# A minibinder for a MarR-type protein, side chain by side chain

A tyrosine stands out on one helix of the target, offering a broad aromatic surface between a hydrophobic stretch and a more polar flank. The target is an HTH marR-type domain-containing protein from Actinomycetes, and the binder was a helical miniprotein of 63 residues. All structures and binding changes described here are computed predictions, not experimental observations.

Target sequence: MHGTDAVAIVEIINAEGRGLPLRPAHLAERIGLTTGATSILLNRLEKAGHVVRTHEHRDRRVVTLRSTPGIHAAATAFYEPLSRLLGTVLGDYSAADLERTDSVVSRLRSTMHTHMSELDPPDRSPAS

Starting binder: MKKAIARIFFNLAFIFRIAAKIDPKGNSLYRLGYLFLLQHARFYVKRNGLEDDEEIREFFRSF

In silico complex, binder last:
Amino acid sequence: MHGTDAVAIVEIINAEGRGLPLRPAHLAERIGLTTGATSILLNRLEKAGHVVRTHEHRDRRVVTLRSTPGIHAAATAFYEPLSRLLGTVLGDYSAADLERTDSVVSRLRSTMHTHMSELDPPDRSPAS
Amino acid sequence: MKKAIARIFFNLAFIFRIAAKIDPKGNSLYRLGYLFLLQHARFYVKRNGLEDDEEIREFFRSF
């Protein structure tokens, strides 16, 4: 599996989780590939049984991308053990330490978000 | 305590997502990083029974 393939799969899974499954054009934009390169990537993922193209729109020409149950199981098997280890590491810290860490990280995120909004005027920002 | 851990992972994921926008050619490392952190947060939330928390639901909708 190519590194770009892994990114594409996770983008597709993430979009499904938001209730807004990606179309091939949206995937291409998100991973920084041409439409031709994206088509080749999707053919590879579909042949491997990781992704399917579906026609969930009334217009059958509209394609949406879905992950397969098999790749979901594989992703769970890979990420769940690591996620548990990371959670155990953080669980060794006191509530006070974790609350302070949460506060710092939240402030860093908010600062970066505000900075990006100043660089990218509101009419180009995501809707709130 | 469990919620604070989840919030840390979500906000780190947001930080990496913003970093990926700074480098629009980016940036496979930032994209992989935020997707990894978000998947970790998703599994952590499910394992710890936080799926129905309103703040957690809002975090997932923000991605």

The binder's helix 1 lay along the target from Leu86 to Met116, while helix 2 covered the target's Val7, Val10, Ser83 and that tyrosine, Tyr79. Each variant carried one or more swaps in the binder and was compared with the parent, the best design up to that point.

## The target's Tyr79 and Asp102

The swap p.Gln39Met changed a helix 2 glutamine that rested against the target's Val10 and Tyr79. It was computed to be about neutral, so the parent stayed. Methionine kept the same partners, suggesting that the glutamine's amide had contributed little.

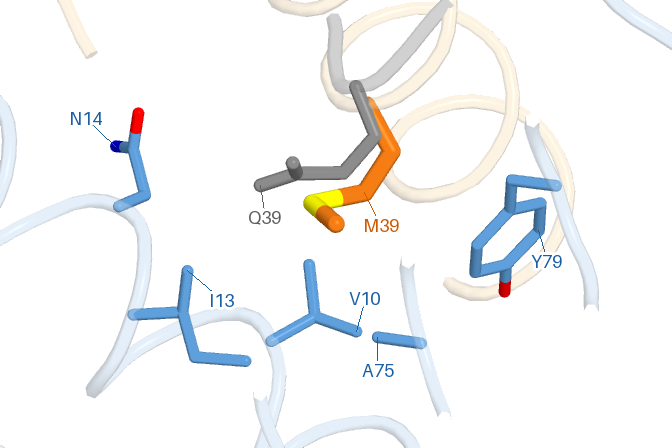
The p.Gln39Met swap near the target's Val10 and Tyr79, with the old side chain gray, the new one orange and target residues blue. Only one of the repeated predictions is pictured each time, with dashes for its possible hydrogen bonds; the text counts only contacts that most of the models share.

In helix 1, p.Arg7Leu replaced an arginine that formed a salt bridge with the target's Asp102 and a hydrogen bond to Ser106. The calculation strongly disfavored it. No reliable bound arrangement emerged, plausibly because leucine can supply neither polar interaction.

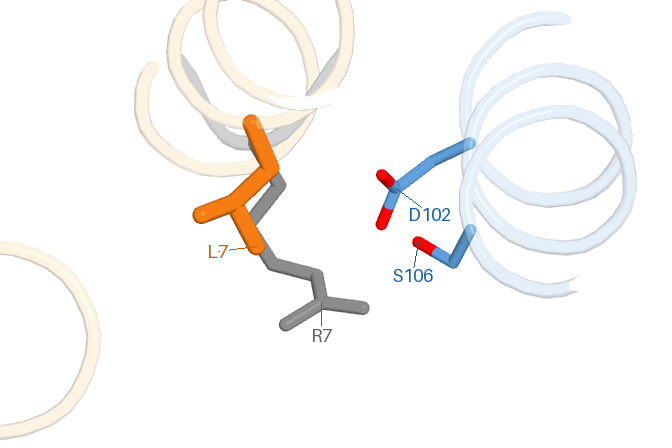
The p.Arg7Leu swap with the target's Asp102 and Ser106.

The same arginine changed in p.Arg7His, combined with p.Phe9Leu and p.Phe14Glu. The binder's Phe9 had touched the target's Leu86 and Leu90, and Phe14 had touched Arg109. This variant was computed to be unfavorable, and its placement was uncertain. Histidine, short and mostly uncharged, may have served Asp102 poorly, but the swaps could not be judged separately.

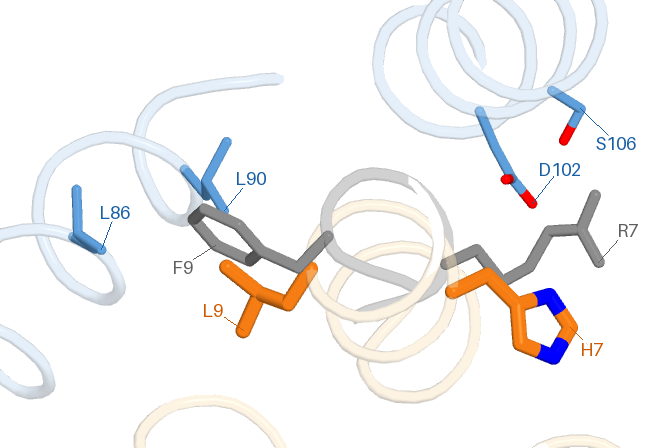
The p.Arg7His and p.Phe9Leu swaps with the target's Leu86, Leu90, Asp102 and Ser106.

## Around the target's Ser83 and Leu86

The binder's His40, in helix 2, hydrogen-bonded to the target's Ser83 and leaned on Ser83 and Leu86 until p.His40Ala shortened it. The calculation favored this by a large margin, making it the parent. Alanine still touched Ser83 and bonded to it through the backbone, while the binder's Tyr44 and Arg47 gained hydrogen bonds to the same serine. Removing the bulky ring probably let the helices settle together.

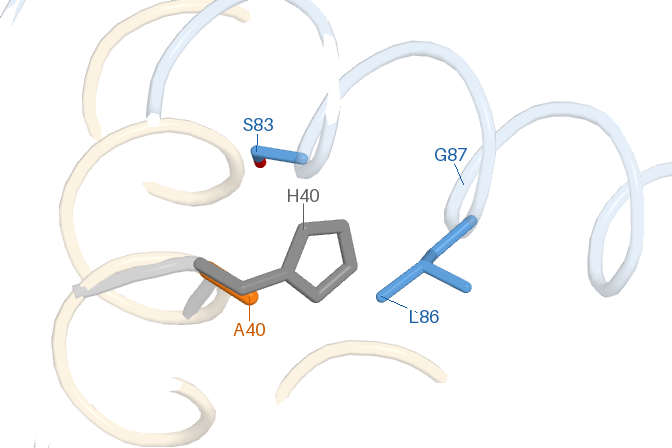
The p.His40Ala swap with the target's Ser83, Leu86 and Gly87.

Next came p.Phe14Tyr, p.Gln39Met and p.Phe43Leu together. The old residues had contacted the target's Arg109, its Tyr79, and its Thr76, Tyr79 and Glu80, respectively. The combination was computed to be favorable and was carried forward. The binder's Tyr14 added a hydrogen bond to the target's His113, Met39 reached Ile13, and Leu43 traded Thr76 for Ser83. The binder's Arg47 also formed a salt bridge with the target's Glu80. Any of these could have helped, although the methionine alone had earlier been neutral.

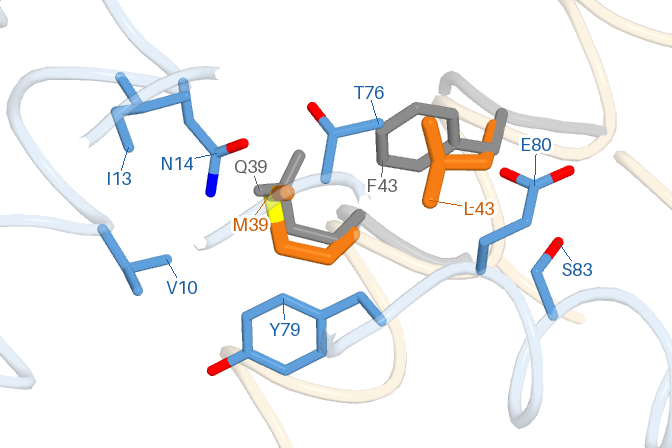
The p.Phe43Leu and p.Gln39Met swaps with the target's Val10, Ile13, Tyr79, Glu80 and Ser83.

Then p.Phe9Leu returned alone, at the helix 1 position facing the target's Leu86 and Leu90. It was favored by the calculation and joined the parent. Leucine kept both partners, perhaps fitting this aliphatic patch more comfortably than a rigid ring, and the binder's Phe60 gained contact with the target's Gly17. A swap from a losing combination can thus deserve its own test.

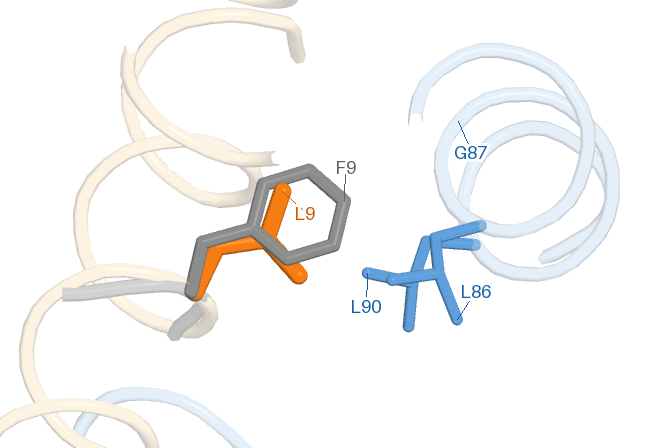
The p.Phe9Leu swap with the target's Leu86, Gly87 and Leu90.

## The polar flanks

One variant combined p.Ile18Ala, p.Arg42Leu and p.Arg47Phe. The binder's Ile18 had lain against the target's Met112, His113 and Met116, Arg42 had hydrogen-bonded to Asn14, and Arg47 had bonded to Glu80 and Ser83. The calculation disfavored the set. Alanine lost His113, and leucine and phenylalanine stayed in contact with the target but without the arginines' polar bonds. Either kind of loss could have mattered.

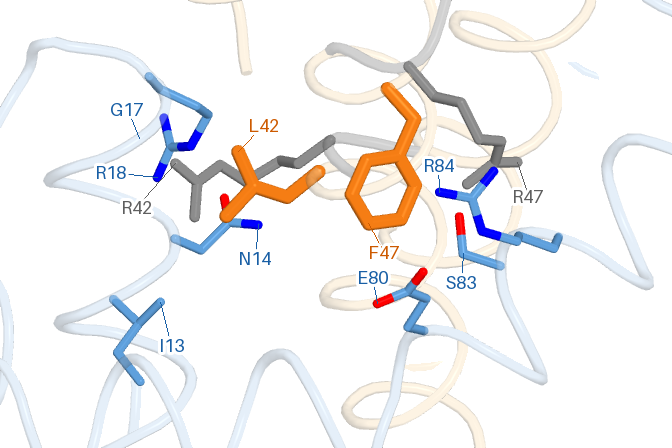
The p.Arg47Phe and p.Arg42Leu swaps with the target's Asn14, Gly17, Glu80, Ser83 and Arg84.

A charge reversal in helix 2, p.Arg31Asp, altered a residue that touched the target's Val7 and Ile31 and hydrogen-bonded to the latter's backbone. It was computed to be unfavorable. Aspartate found no lasting partner, probably because it is short and cannot donate a hydrogen bond to a backbone carbonyl.

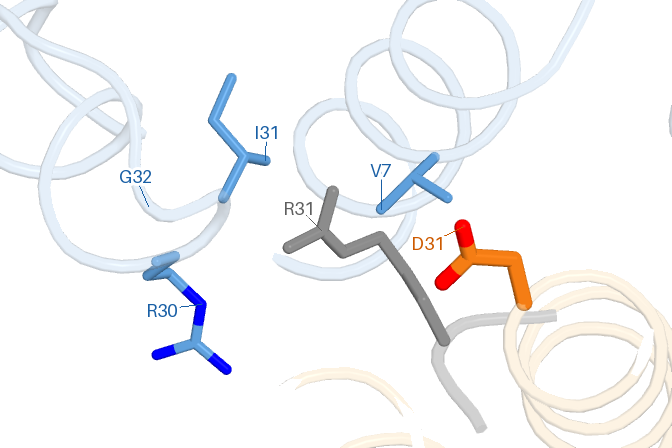
The p.Arg31Asp swap with the target's Val7, Arg30, Ile31 and Gly32.

In helix 3, p.Phe60Arg removed a ring lying across the target's Asn14, Gly17 and Arg18. This was disfavored by the calculation. Arginine hydrogen-bonded to the Gly17 backbone but lost the packing. Glycine leaves a flat surface that a ring can cover, which was apparently worth more than the new bond.

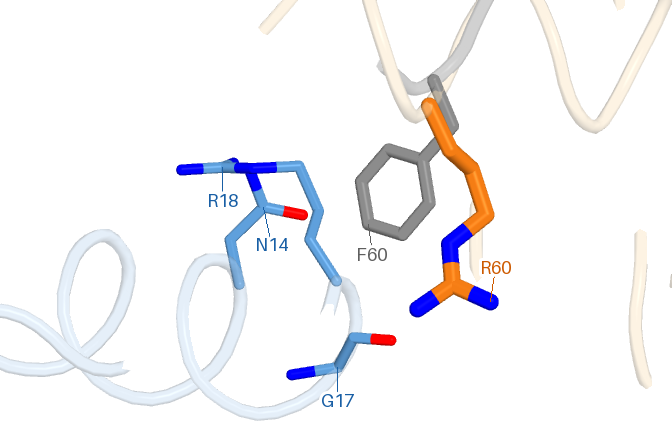
The p.Phe60Arg swap with the target's Asn14, Gly17 and Arg18.

## The hydrophobic faces of helices 1 and 2

With p.Leu43Val, a binder leucine contacting the target's Tyr79, Glu80 and Ser83 became shorter. The change was computed to be unfavorable. Valine picked up Thr76 but lost Tyr79, so reaching the tyrosine seemed important. Valine is also a poorer helix former.

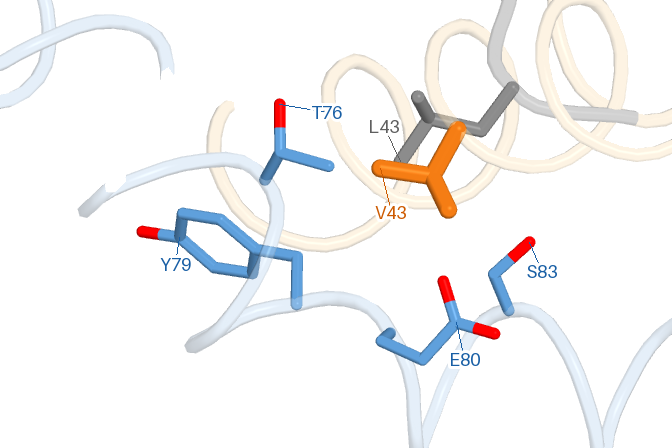
The p.Leu43Val swap with the target's Thr76, Tyr79, Glu80 and Ser83.

The swap p.Leu35Phe enlarged the helix 2 residue facing the target's Val7, Val10 and Glu11. It was computed to be strongly unfavorable. The ring kept those partners, but the binder's Arg31 lost the target's Val7, and Tyr34 lost a hydrogen bond to Arg30. The extra bulk may have pushed these neighbors away.

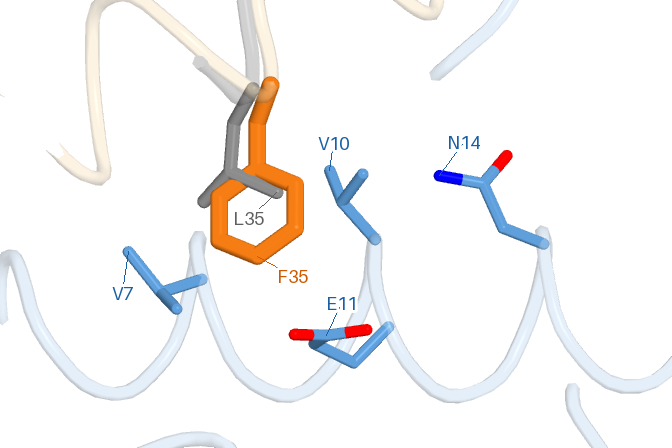
The p.Leu35Phe swap with the target's Val7, Val10, Glu11 and Asn14.

Another variant joined p.Ile5Leu and p.Ile8Ala with p.Leu43Val. The binder's Ile5 had met the target's Leu90 and Leu98, Ile8 had met Thr101 and Asp102, and Leu43 had met Tyr79, Glu80 and Ser83. The calculation disfavored it heavily and could not place the binder with confidence. Valine alone had cost less, so disturbed helix 1 packing probably added to the penalty.

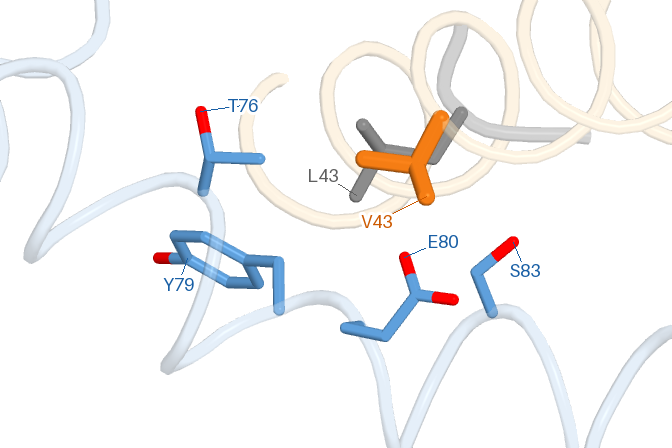
The p.Leu43Val swap from this combination, with the target's Thr76, Tyr79, Glu80 and Ser83.

The swaps p.Arg7Lys, p.Leu35Val, p.Phe36Ala and p.Tyr44Phe arrived together. The binder's Arg7 had paired with the target's Asp102, and Leu35 had touched Val7, Val10 and Glu11. Phe36 had covered the target's Phe78, Tyr79 and Leu82, while Tyr44 had met Ser83 and Gly87. The calculation favored this variant, and it became the parent. Lysine preserved the salt bridge and Phe44 kept its predecessor's contacts. Val35 retained only the target's valines and Ala36 only Tyr79, while the binder's Ala4 and Leu32 gained contact with Leu98 and Val7, respectively. Smaller side chains may have allowed closer seating, though no swap was isolated.

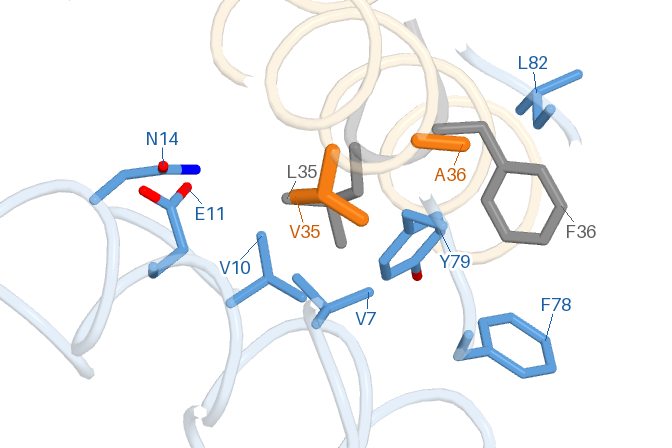
The p.Leu35Val and p.Phe36Ala swaps with the target's Val7, Val10, Glu11, Phe78, Tyr79 and Leu82.

## From the rim to the center and back

At the edge of helix 3, p.Arg61Lys changed a residue that only grazed the target's Arg18. The calculation was essentially indifferent, and the parent stayed. Lysine, with the same charge, remained just as peripheral.

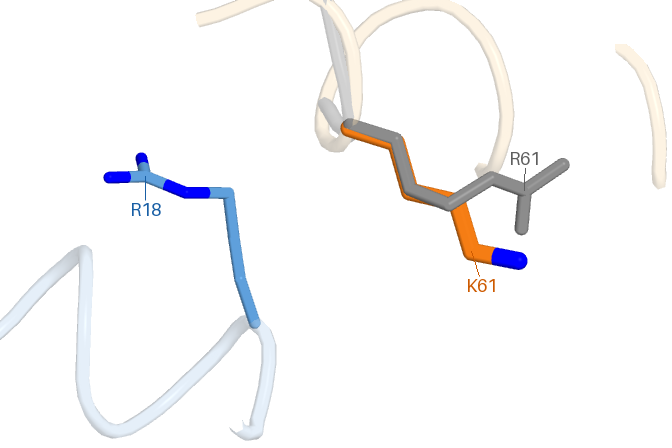
The p.Arg61Lys swap with the target's Arg18.

The next variant carried p.Ile15Leu, p.Arg31Ile and p.Ala40Lys. The binder's Ile15 had nestled among the target's Leu108, Arg109 and Met112, Arg31 had contacted Val7, Ile31 and the Arg30 backbone, and Ala40 had sat against Ser83. The set was computed to be very unfavorable, with no trustworthy complex. Crowding at position 40 and a lost hydrogen bond at 31 would both fit earlier variants, but neither was established.

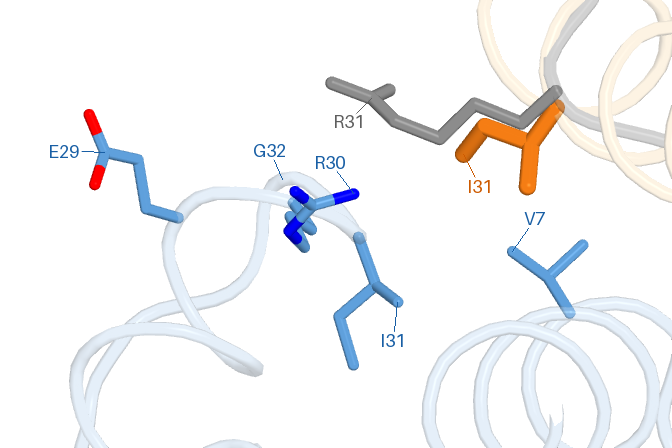
The p.Arg31Ile swap, overlaid on the parent's pose, with the target's Val7, Glu29, Arg30, Ile31 and Gly32.

Early in helix 1, p.Ala4Thr enlarged a residue touching the target's Leu98. It was computed to make little difference and was not kept. Threonine also reached Asp102, so this edge apparently had room but offered little reward.

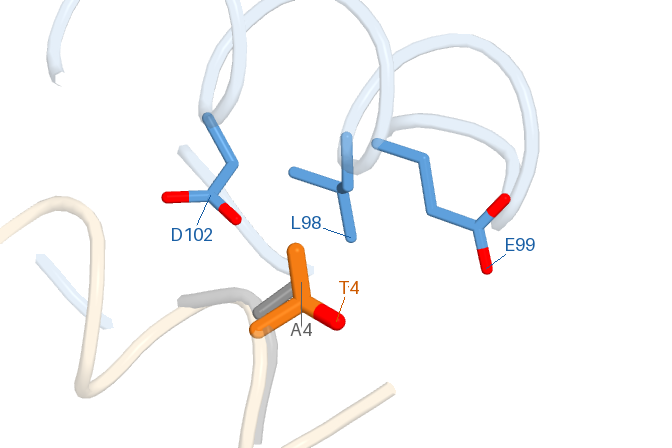
The p.Ala4Thr swap with the target's Leu98, Glu99 and Asp102.

Larger side chains came with p.Ile5Tyr, p.Ala19Asn and p.Ala36Trp. The binder's Ile5 had contacted the target's Leu90 and Leu98, Ala19 had just brushed Met112, and Ala36 had touched Tyr79. The variant was strongly disfavored by the calculation. Tyrosine added the target's Gly87 and Gly91, tryptophan added Phe78 and Leu82, and asparagine remained marginal. However, the binder's Ala4, Lys21 and Leu32 lost contacts, as though the rings had propped the surfaces apart.

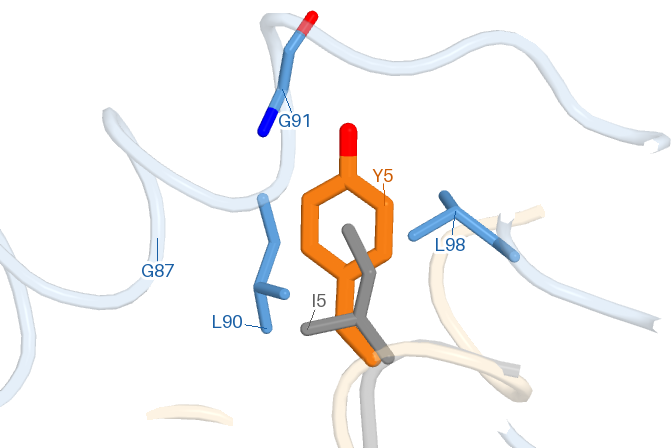
The p.Ile5Tyr swap with the target's Gly87, Leu90, Gly91 and Leu98.

In a binder loop, p.Asp52Glu lengthened a residue with no persistent target partner. The computed outcome was about even, leaving the parent in place. Glutamate likewise stayed clear of the target.

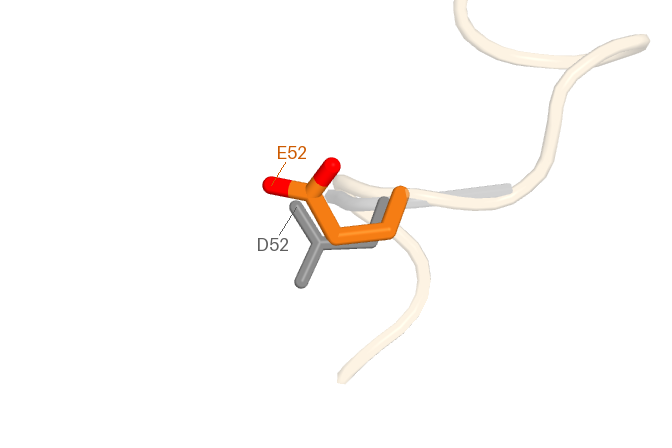
The p.Asp52Glu swap, with no target residue near enough to draw.

## What the target wants

The best design overall carried p.Arg7Lys, p.Phe9Leu, p.Phe14Tyr, p.Leu35Val, p.Phe36Ala, p.Gln39Met, p.His40Ala, p.Phe43Leu and p.Tyr44Phe. The calculation favored it greatly over the start and modelled its interface confidently.

Final binder: MKKAIAKILFNLAYIFRIAAKIDPKGNSLYRLGYVALLMAARLFVKRNGLEDDEEIREFFRSF

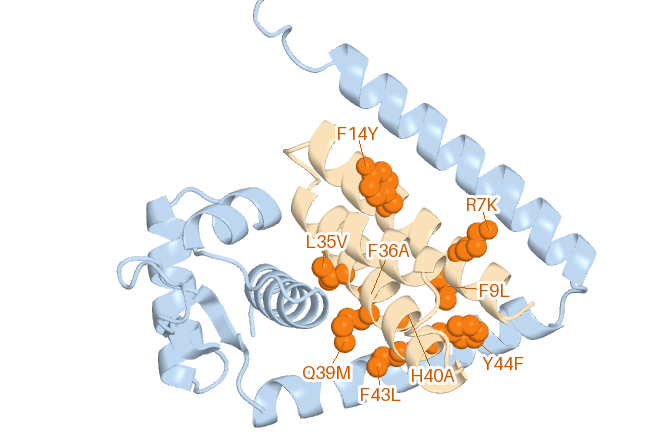
The final complex, with the target pale blue, the binder pale orange and side chains that differ from the start as orange spheres.

On the binder's helix 1, the predictions favored a positive charge at position 7 for the target's Asp102, and leucine at 9 for Leu86 and Leu90. Isoleucines at 5, 8, 15 and 18 lined the target from Leu90 to Met116, and Tyr14 bonded to His113, though these positions changed only in combinations.

On helix 2, they favored alanine at 40 against the target's Ser83 and leucine at 43 to reach Tyr79, with small residues at 35 and 36 supported as part of a group. The flanks appeared to suit arginine at 31 for the target's backbone, arginine at 47 for Glu80 and Ser83, and a ring at 60 over Gly17.

The predictions argued against bulky rings at binder positions 35 and 40, against removing the positive charge at 7 or reversing it at 31, and against shortening 43 to valine. Throughout, close fit appeared to matter more than additional contacts.